# A Nanobody Against a CpXC Domain-Containing Protein

## The starting interface

The starting design was a 123-residue nanobody (VHH), modelled against a largely helical surface of a CpXC domain-containing protein from a Bacillota bacterium. All structures and changes in binding described here were computed, not measured.

Target: MSTCITKEISCPECGAVNRVDLWPGMDRREKPLLRKKVLEESLFYWVCPHCGYRALMEYPCVYHDRDLGFLLCLLPEGTGDVPERLPPLPEKLRLRLVTTPAQMKEKVLLFESGYDDVAMELVKYSLTQLVVEKWHIPSATAYFTKADEKEIEFAFFRPGQTRPVLQRTRMKAYRQAREILKLLHYHDGKGFVAVDMALAAELFEQFRHLEQEDE

Starting binder: QVQLQESGGGLVQAGDSLRLSCAASGRGLRINIMGWFRQAPGKEREFVAASGRKTVYADSVKGRFTISRNNAKNTVYLQMNSLKPEDTAVYYCVALMIRRGRRLNLLYIDSYWGQGTQVTVSS

Predicted starting complex, target first:
């Protein structure tokens, strides 16, 4: 079910009062144009129509894709907690927690492409370790962009940079990640799950305990 | 590089037992994990059992199947007892080898698969 809340805001630059539509609830089937705004990362950007001032307006919201069976909860840092009570939901609905619009976009791209986001996070984690070594940097932020039968592409951002550098790896890595998840008996935890680098690190630690025999 | 040869499949009746074997060949083998997956017609390949530092079983086979390994021969065995028609599938042997790296990294893991052996359990 899609919901829209209209609020009046004053532009911090010019003082003009404007009406802004916010979408706390999004249903892809009911409002397909919202999907486009999520993928363009325009849903959370406000541009003052009077003076052109631009601001990022993140707010808690949910994105439901009934056809692919996932529900994303965007909970920007410092804006509240995940809902404690959920209505009855389909048994096979994937529940995901994200904290930024870029992460929400990534999940939509992943699930629409038919990929397991937990397995892809294992791939992202492994590739990130190699990239930060190669670039001699302490960390990098990465997002899945696309994949085909041969390769997976991630956009990597160096600290303080806004232009990504694309990095690719073999689709074989994703298939191996899927095998590892099956071997670990991975199942989503209860409620909304944050699928991030910390989860990937934990899963690799579990796998390491299974494989260390010949040392 | 690494070649896996499965054996021991066949046609049996419900309640029967079978023992699958899988031998790995190649020079200088250091195989970290050996195990079994299976694939029934029209279904995805699913995990059955693996042997490494510990043994791990799919819930559907716990208590009925036993995995064992002879490291000197690089051979893994799957003893399948109390077979059911839903165990009917092609059984694939898998071997995981972990290459050089300071930390465990997915990109340094190689998996090798056998050609599969058919197990058919009739009612």
């Amino acid at each position: 079910m899609s919901t829209c809340i209209t609020k009046e805001i004053s532009c911090p630059e010019c003082g003009a009062v404007n009406r802004v539509d916010l979408w706390p609830g999004m249903d892809r089937r009911e409002k397909p144009l919202l999907r486009k705004k999520v993928l363009e990362e325009s849903l959370f950007y406000w541009v003052c129509p009077h003076c052109g001032y631009r601001a990022l307006m993140e707010y808690p919201c949910v994105y439901h894709d009934r056809d692919l069976g996932f529900l994303l909860c965007l909970l920007p840092e410092g804006t509240g907690d995940v809902p404690e009570r959920l209505p009855p939901l389909p048994e096979k609905l994937r529940l995901r927690l994200v904290t930024t619009p870029a992460q929400m976009k990534e999940k939509v791209l992943l699930f629409e492409s038919g990929y397991d986001d937990v397995a892809m996070e294992l791939v992202k984690y492994s590739l990130t370790q190699l990239v930060v070594e190669k670039w001699h940097i302490p960390s990098a932020t990465a997002y899945f962009t696309k994949a085909d039968e041969k390769e997976i592409e991630f956009a990597f951002f160096r600290p303080g940079q806004t232009r990504p550098v694309l990095q690719r790896t073999r689709m074989k890595a994703y298939r191996q990640a899927r095998e590892i998840l099956k071997l670990l008996h991975y199942h989503d935890g209860k409620g909304f799950v944050a699928v991030d680098m910390a989860l990937a690190a934990e899963l690799f630690e579990q796998f390491r305990h299974l494989e260390q025999e010949d040392e | 590089q690494v070649q896996l040869q499965e054996s021991g499949g066949g046609l049996v009746q419900a309640g029967d037992s079978l023992r699958l074997s899988c031998a790995a060949s190649g020079r200088g083998l250091r195989i970290n994990i050996m195990g079994w997956f299976r694939q029934a017609p029209g279904k995805e390949r699913e995990f059955v059992a693996a042997s490494g530092r510990k043994t791990v079983y799919a819930d559907s086979v716990k208590g009925r199947f036993t995995i064992s390994r002879n490291n000197a021969k690089n051979t893994v065995y799957l003893q399948m007892n109390s077979l059911k028609p839903e165990d009917t599938a092609v059984y694939y042997c898998v071997a995981l080898m972990i290459r050089r790296g300071r930390r465990l990294n997915l990109l340094y893991i190689d998996s090798y698969w056998g050609q599969g052996t058919q197990v058919t359990v009739s009612s």

Numbering is sequential along each chain and follows no antibody scheme. Residues named with numbers up to 113 are the binder's; those from 122 upward are the target's.

The binder's CDR3 loop laid L104, L106 and L107 against helices bearing target L122, L127, L130, F204 and F207. CDR1 and CDR2 met target L210 and the loop beyond it, while the framework covered target R178, E179, K182 and L183. Each round modified the best design so far, called the parent.

## The CDR loops against the target helices

Round 1 tested G52V in CDR2, and predicted affinity was severely compromised. Glycine had only grazed target L210, whereas valine packed against it. However, binder R53 lost its backbone hydrogen bond to L210 while reaching D214, and L96 left target F207. The added bulk probably displaced the loop.

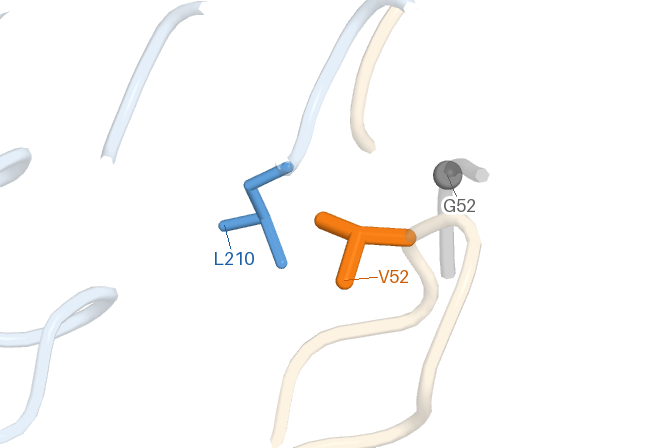
G52V beside target L210, with the old side chain gray, the new one orange and the target blue, as in all close-ups. The close-ups each come from a single predicted structure, whose polar contacts are dashed; the text follows the consensus of the predictions, so the two can differ.

In round 2, N105L in CDR3 greatly impaired predicted binding. Asparagine had hydrogen-bonded to target Q129 and the backbone of S126. The variant could not be placed reliably, perhaps because leucine's side chain cannot form hydrogen bonds.

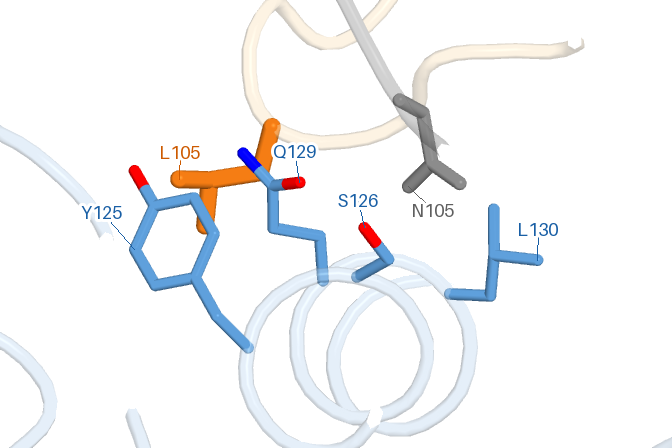
N105L laid onto the parent's pose, near target S126, Q129 and L130.

Round 3 paired A50Y with R53A in CDR2, and the modelled interaction lost strength against the parent. Tyrosine packed on target L183 and L210, where alanine had scarcely reached L183. A53 kept the backbone bond to L210 and touched E211 through E213, but binder V56 lost L210. Neither substitution could be blamed individually.

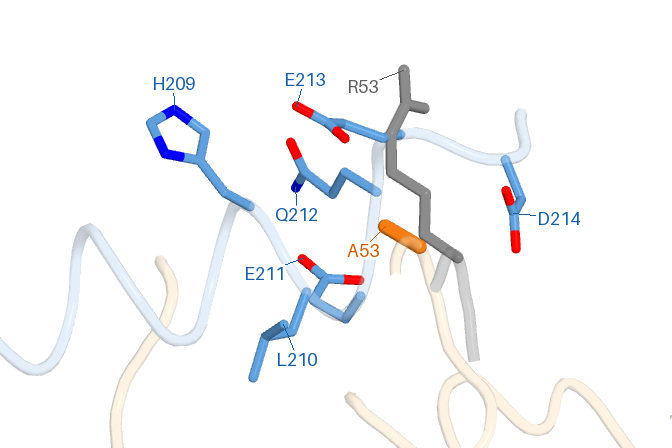
R53A beside the target segment H209 to D214.

Adding I33N in CDR1 and N105Q in CDR3, in round 4, was expected to make binding much weaker. No dependable pose emerged. Making residue 33 polar may have spoiled its packing on target F207 and E211, or the longer amide at 105 may have missed S126 and Q129.

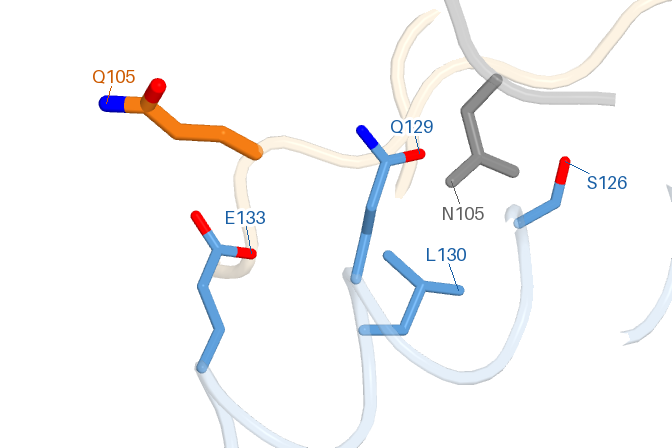
N105Q laid onto the parent's pose, near target S126, Q129, L130 and E133.

With I33L and L104P in round 5, predicted affinity improved, and both passed into the new parent. Residue 33 moved from target F207 and E211 to the nonpolar L183. Proline kept leucine's contacts with F204 and R208 but gave up F207. Binder N32 gained E211 and N105 gained L130, although L106 lost F204 and its backbone bond to S126. Better seating of CDR1 or a stiffer CDR3 could explain the gain; the substitutions were not tested separately.

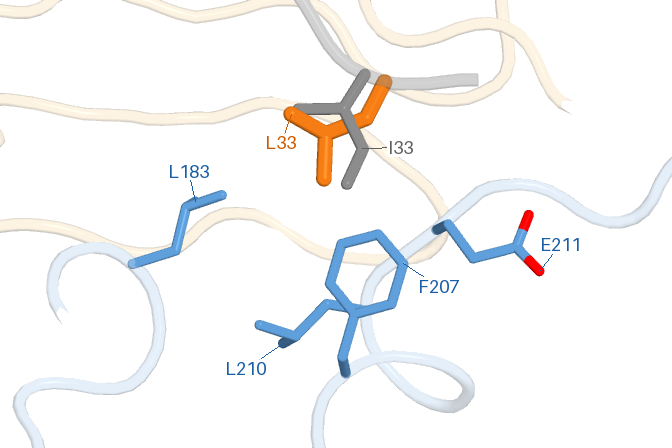
I33L among target L183, F207, L210 and E211.

## CDR3 and its polar and nonpolar partners

Round 6 combined N105Q with L106R, leaving predicted binding badly impaired and the pose uncertain. N105 had bonded to target S126 and Q129, while L106 had rested on V123, A173 and A177. Burying a charge among those nonpolar residues would be costly, though the glutamine may also have contributed.

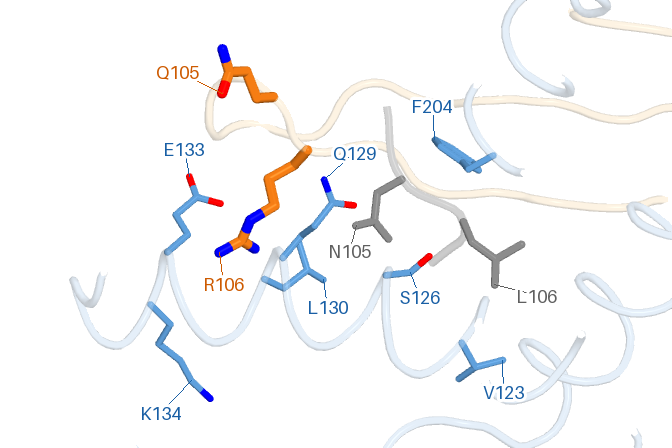
L106R and N105Q laid onto the parent's pose, near target V123, S126, Q129, L130 and F204.

In round 7, Y57F in CDR2 and D110H in CDR3 gave a modelled interaction weaker than the parent's. F57 had no stable contact in place of Y57's backbone bond to target H185. Histidine only brushed K172 and Q176, whereas aspartate had formed a salt bridge with K172. Binder L106 gained I180, but R103 lost its salt bridge to E133. Any of these polar losses might have mattered.

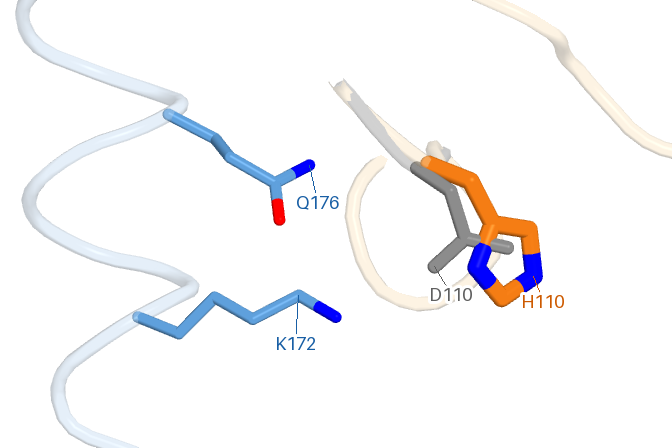
D110H beside target K172 and Q176.

Introducing R103H into CDR3 in round 8 was predicted to weaken binding greatly. Arginine had lain against target Q129 and paired with E133. Histidine, shorter and mostly uncharged, probably could not replace that salt bridge, and the variant had no reliable pose.

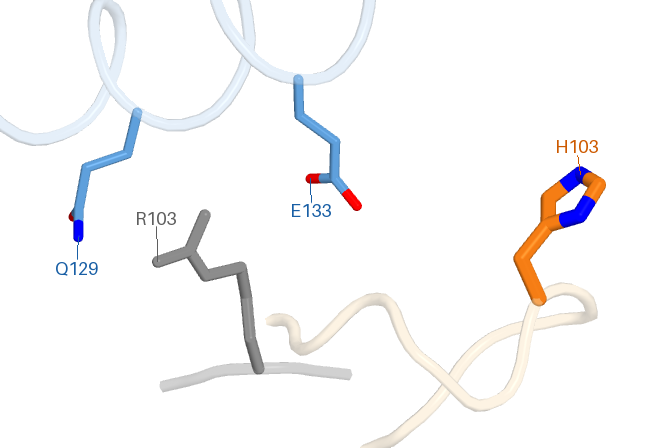
R103H laid onto the parent's pose, near target Q129 and E133.

For P104K in round 9, computed affinity fell sharply. Proline had packed on target F204 and R208, but the lysine variant found no convincing placement. A positive charge beside R208 may have been unfavorable where both leucine and proline had fitted.

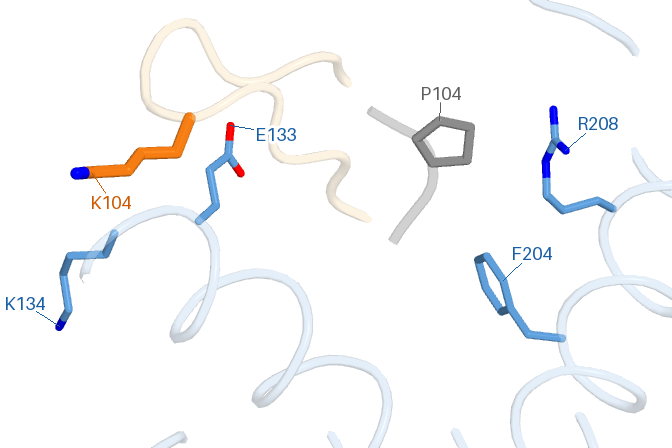
P104K laid onto the parent's pose, near target E133, K134, F204 and R208.

Round 10 tested L107R, and predicted binding was heavily impaired. Leucine had packed on target S126, L127 and L130; arginine retained only L130. The binder also lost the R103–E133 salt bridge, the N32–E211 hydrogen bond and N105's contact with L130. New packing on target L183, F207 and L210 did not compensate, suggesting that this site needed a nonpolar side chain.

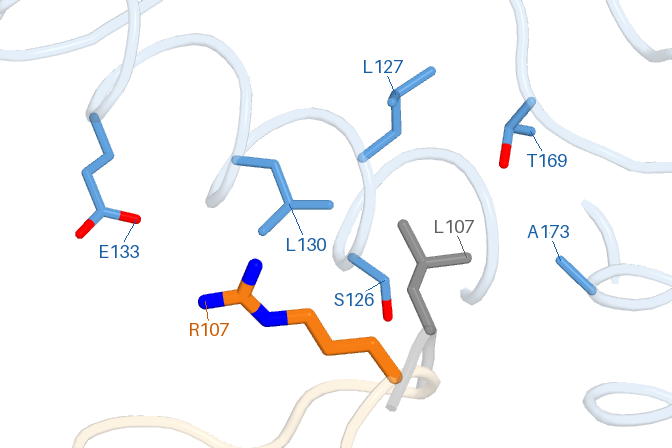
L107R among target S126, L127, L130 and E133.

## The two flanks: target E133 and the E211–D214 loop

With N32Q in CDR1, in round 11, the modelled interaction lost strength. Glutamine kept the packing on target E211 and the backbone pairing with Q212, but lost asparagine's other hydrogen bonds to both. The longer amide apparently missed those partners and offered nothing in exchange.

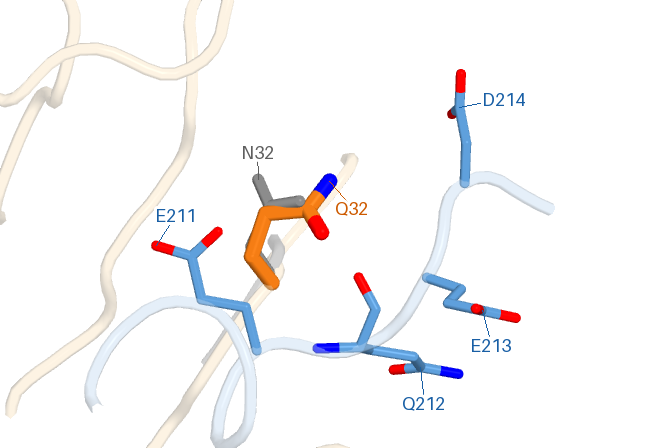
N32Q beside target E211 to D214.

Adding R103N in round 12 was expected to make binding far weaker. Asparagine lacks the length and charge with which arginine had met target Q129 and E133, and no trustworthy pose resulted. Together with R103H, this pointed to the importance of the salt bridge.

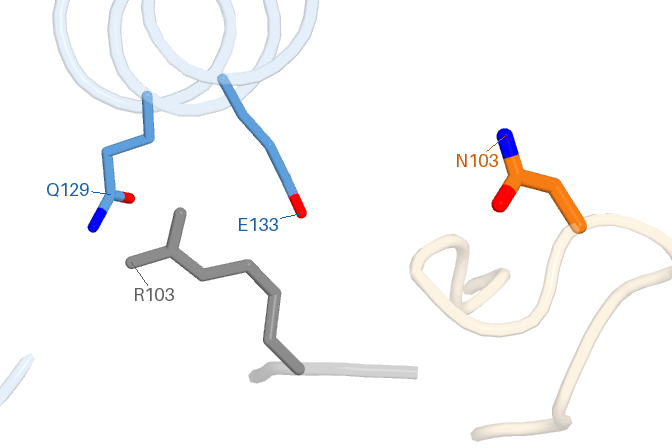
R103N laid onto the parent's pose, near target Q129 and E133.

In round 13, I31V in CDR1 compromised predicted affinity. Isoleucine had made only glancing contact with target Q212, and valine made no lasting contact. Neighboring N32 lost its hydrogen bond to E211, so residue 31 may have helped position the loop.

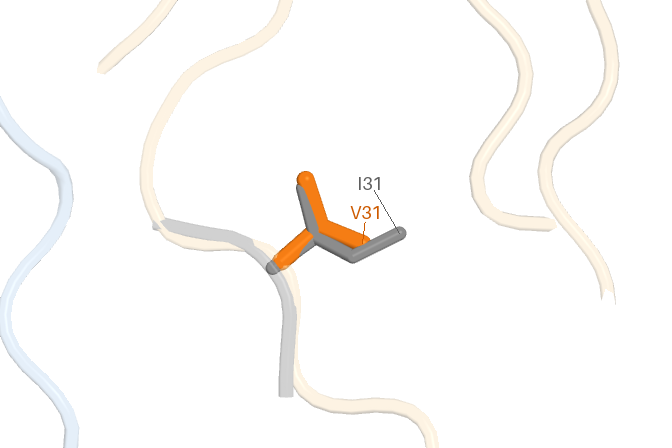
I31V, with no target residue close enough to be drawn.

Round 14 joined R53S to R103N, and predicted binding was severely impaired, with no settled pose. In this parent, the arginines had formed salt bridges with target E213 and E133, respectively, and R53 had a backbone bond to L210. Because R103N alone had caused a large loss, little could be learned about R53S.

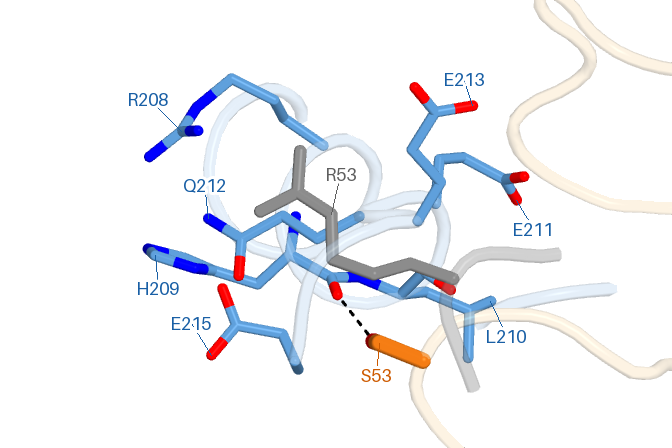
R53S beside target R208 to E213.

With N32I in round 15, the modelled interaction gained strength, and this variant became the parent. Isoleucine gave up asparagine's side-chain hydrogen bonds but kept the packing on target E211 and the backbone pairing with Q212, and it reached F207. Binder R30 gained D214, and I31 and R69 gained Q212, while F47, I98 and L106 each shed some packing. Nonpolar contact with the aromatic ring plausibly repaid the lost bonds, as glutamine had not.

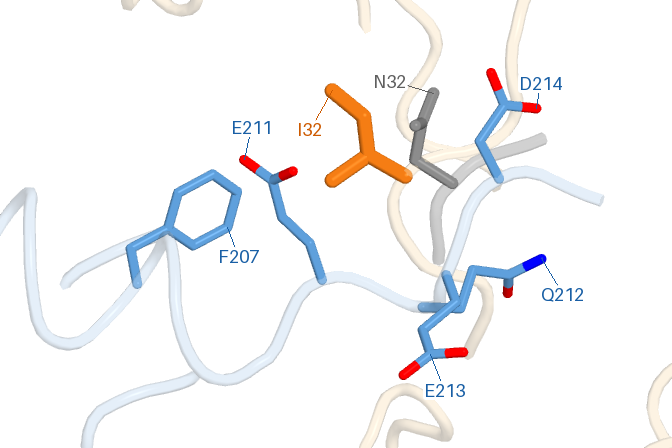
N32I beside target F207 and E211 to D214.

## Around target F207, Q176 and L130

Combining I32L and N105H in round 16 was predicted to weaken binding. Leucine reproduced isoleucine's contacts with target F207, E211 and Q212, and histidine reproduced asparagine's with S126 and L130. Elsewhere, binder Y108 left L130 and L96 gained L183. These small shifts did not clearly explain the result.

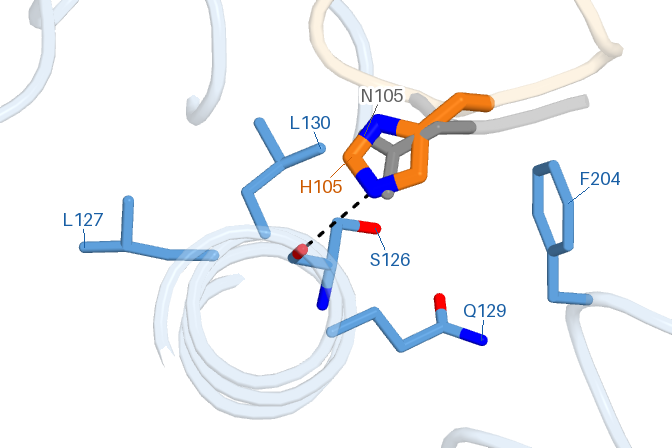
N105H among target S126, L127, Q129, L130 and F204.

For S111L in CDR3, tested in round 17, predicted affinity improved, and the substitution was carried forward. Serine had hydrogen-bonded to target Q176 and E179. Leucine bonded to Q176 through its backbone and packed on Q176, E179 and I180. Binder L106 regained F204 but left V123, F47 regained K182, and contacts around Q212 rearranged. Leucine probably covered the helix better, using I180 and the carbon stems of its polar neighbors.

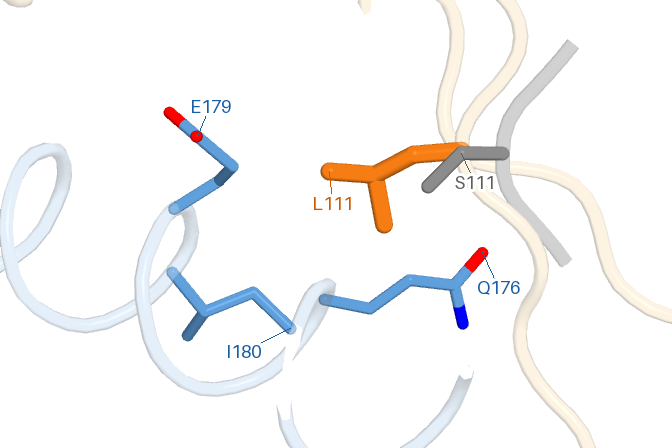
S111L against target Q176, E179 and I180.

In round 18, N105Y left predicted binding essentially unchanged, and the parent was retained. Tyrosine lost asparagine's contacts with target S126 but kept L130, packed on Q129 and hydrogen-bonded to E133. Binder L106 took up a backbone bond to S126, and D59 replaced Y57 as the partner of H185. One set of polar contacts seems to have stood in for another.

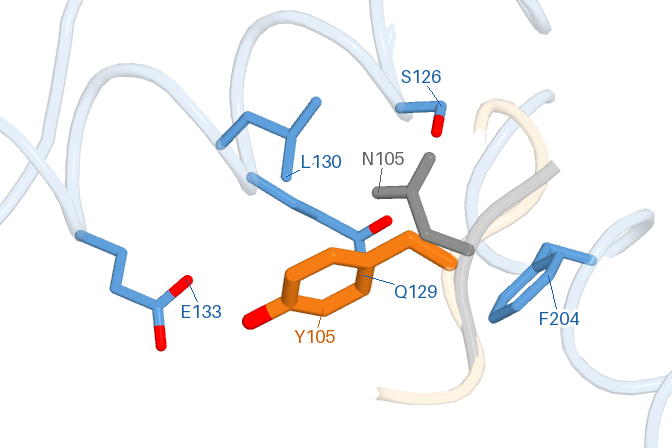
N105Y among target S126, Q129, L130, E133 and F204.

## The resulting complex

The best design carried N32I, I33L, L104P and S111L. It was predicted to bind far better than the starting design, with a confidently modelled interface.

Final binder: QVQLQESGGGLVQAGDSLRLSCAASGRGLRIILMGWFRQAPGKEREFVAASGRKTVYADSVKGRFTISRNNAKNTVYLQMNSLKPEDTAVYYCVALMIRRGRRPNLLYIDLYWGQGTQVTVSS

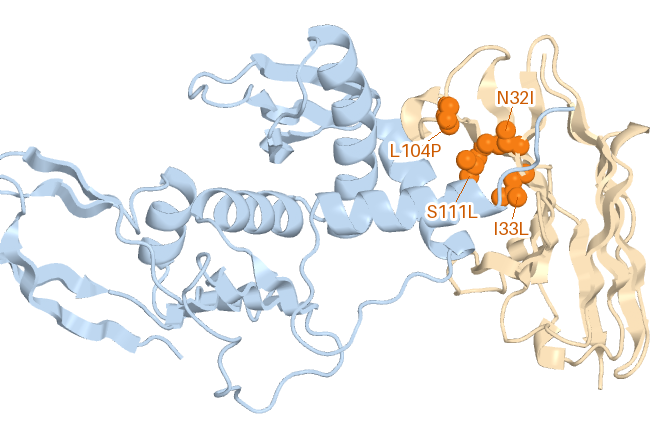
The whole final complex, with the target pale blue, the binder pale orange and side chains that differ from the start as orange spheres.

## What this target wants from a binder

The predictions favored nonpolar side chains against the target's helices: binder L106 on L122, F204 and F207, L107 on L127 and L130, I32 on F207, and L111 on I180. L33 on target L183 and L210 and P104 on R208 were favored as a pair.

Around this packing, they favored a long, positive side chain at binder 103, facing target E133. Position 105 accepted asparagine or tyrosine, both able to hydrogen-bond, but not leucine alone. The best model also retained salt bridges from binder D110 to target R170 and K172 and from E44 to R178, along with backbone bonds from I32 to Q212 and R53 to L210.

The predictions argued against lysine at binder 104, arginine at 107 and probably at 106, and shorter neutral residues at 103. They also disfavored glutamine at 32, trimming I31 to valine, and crowding target L210 with valine in place of binder G52.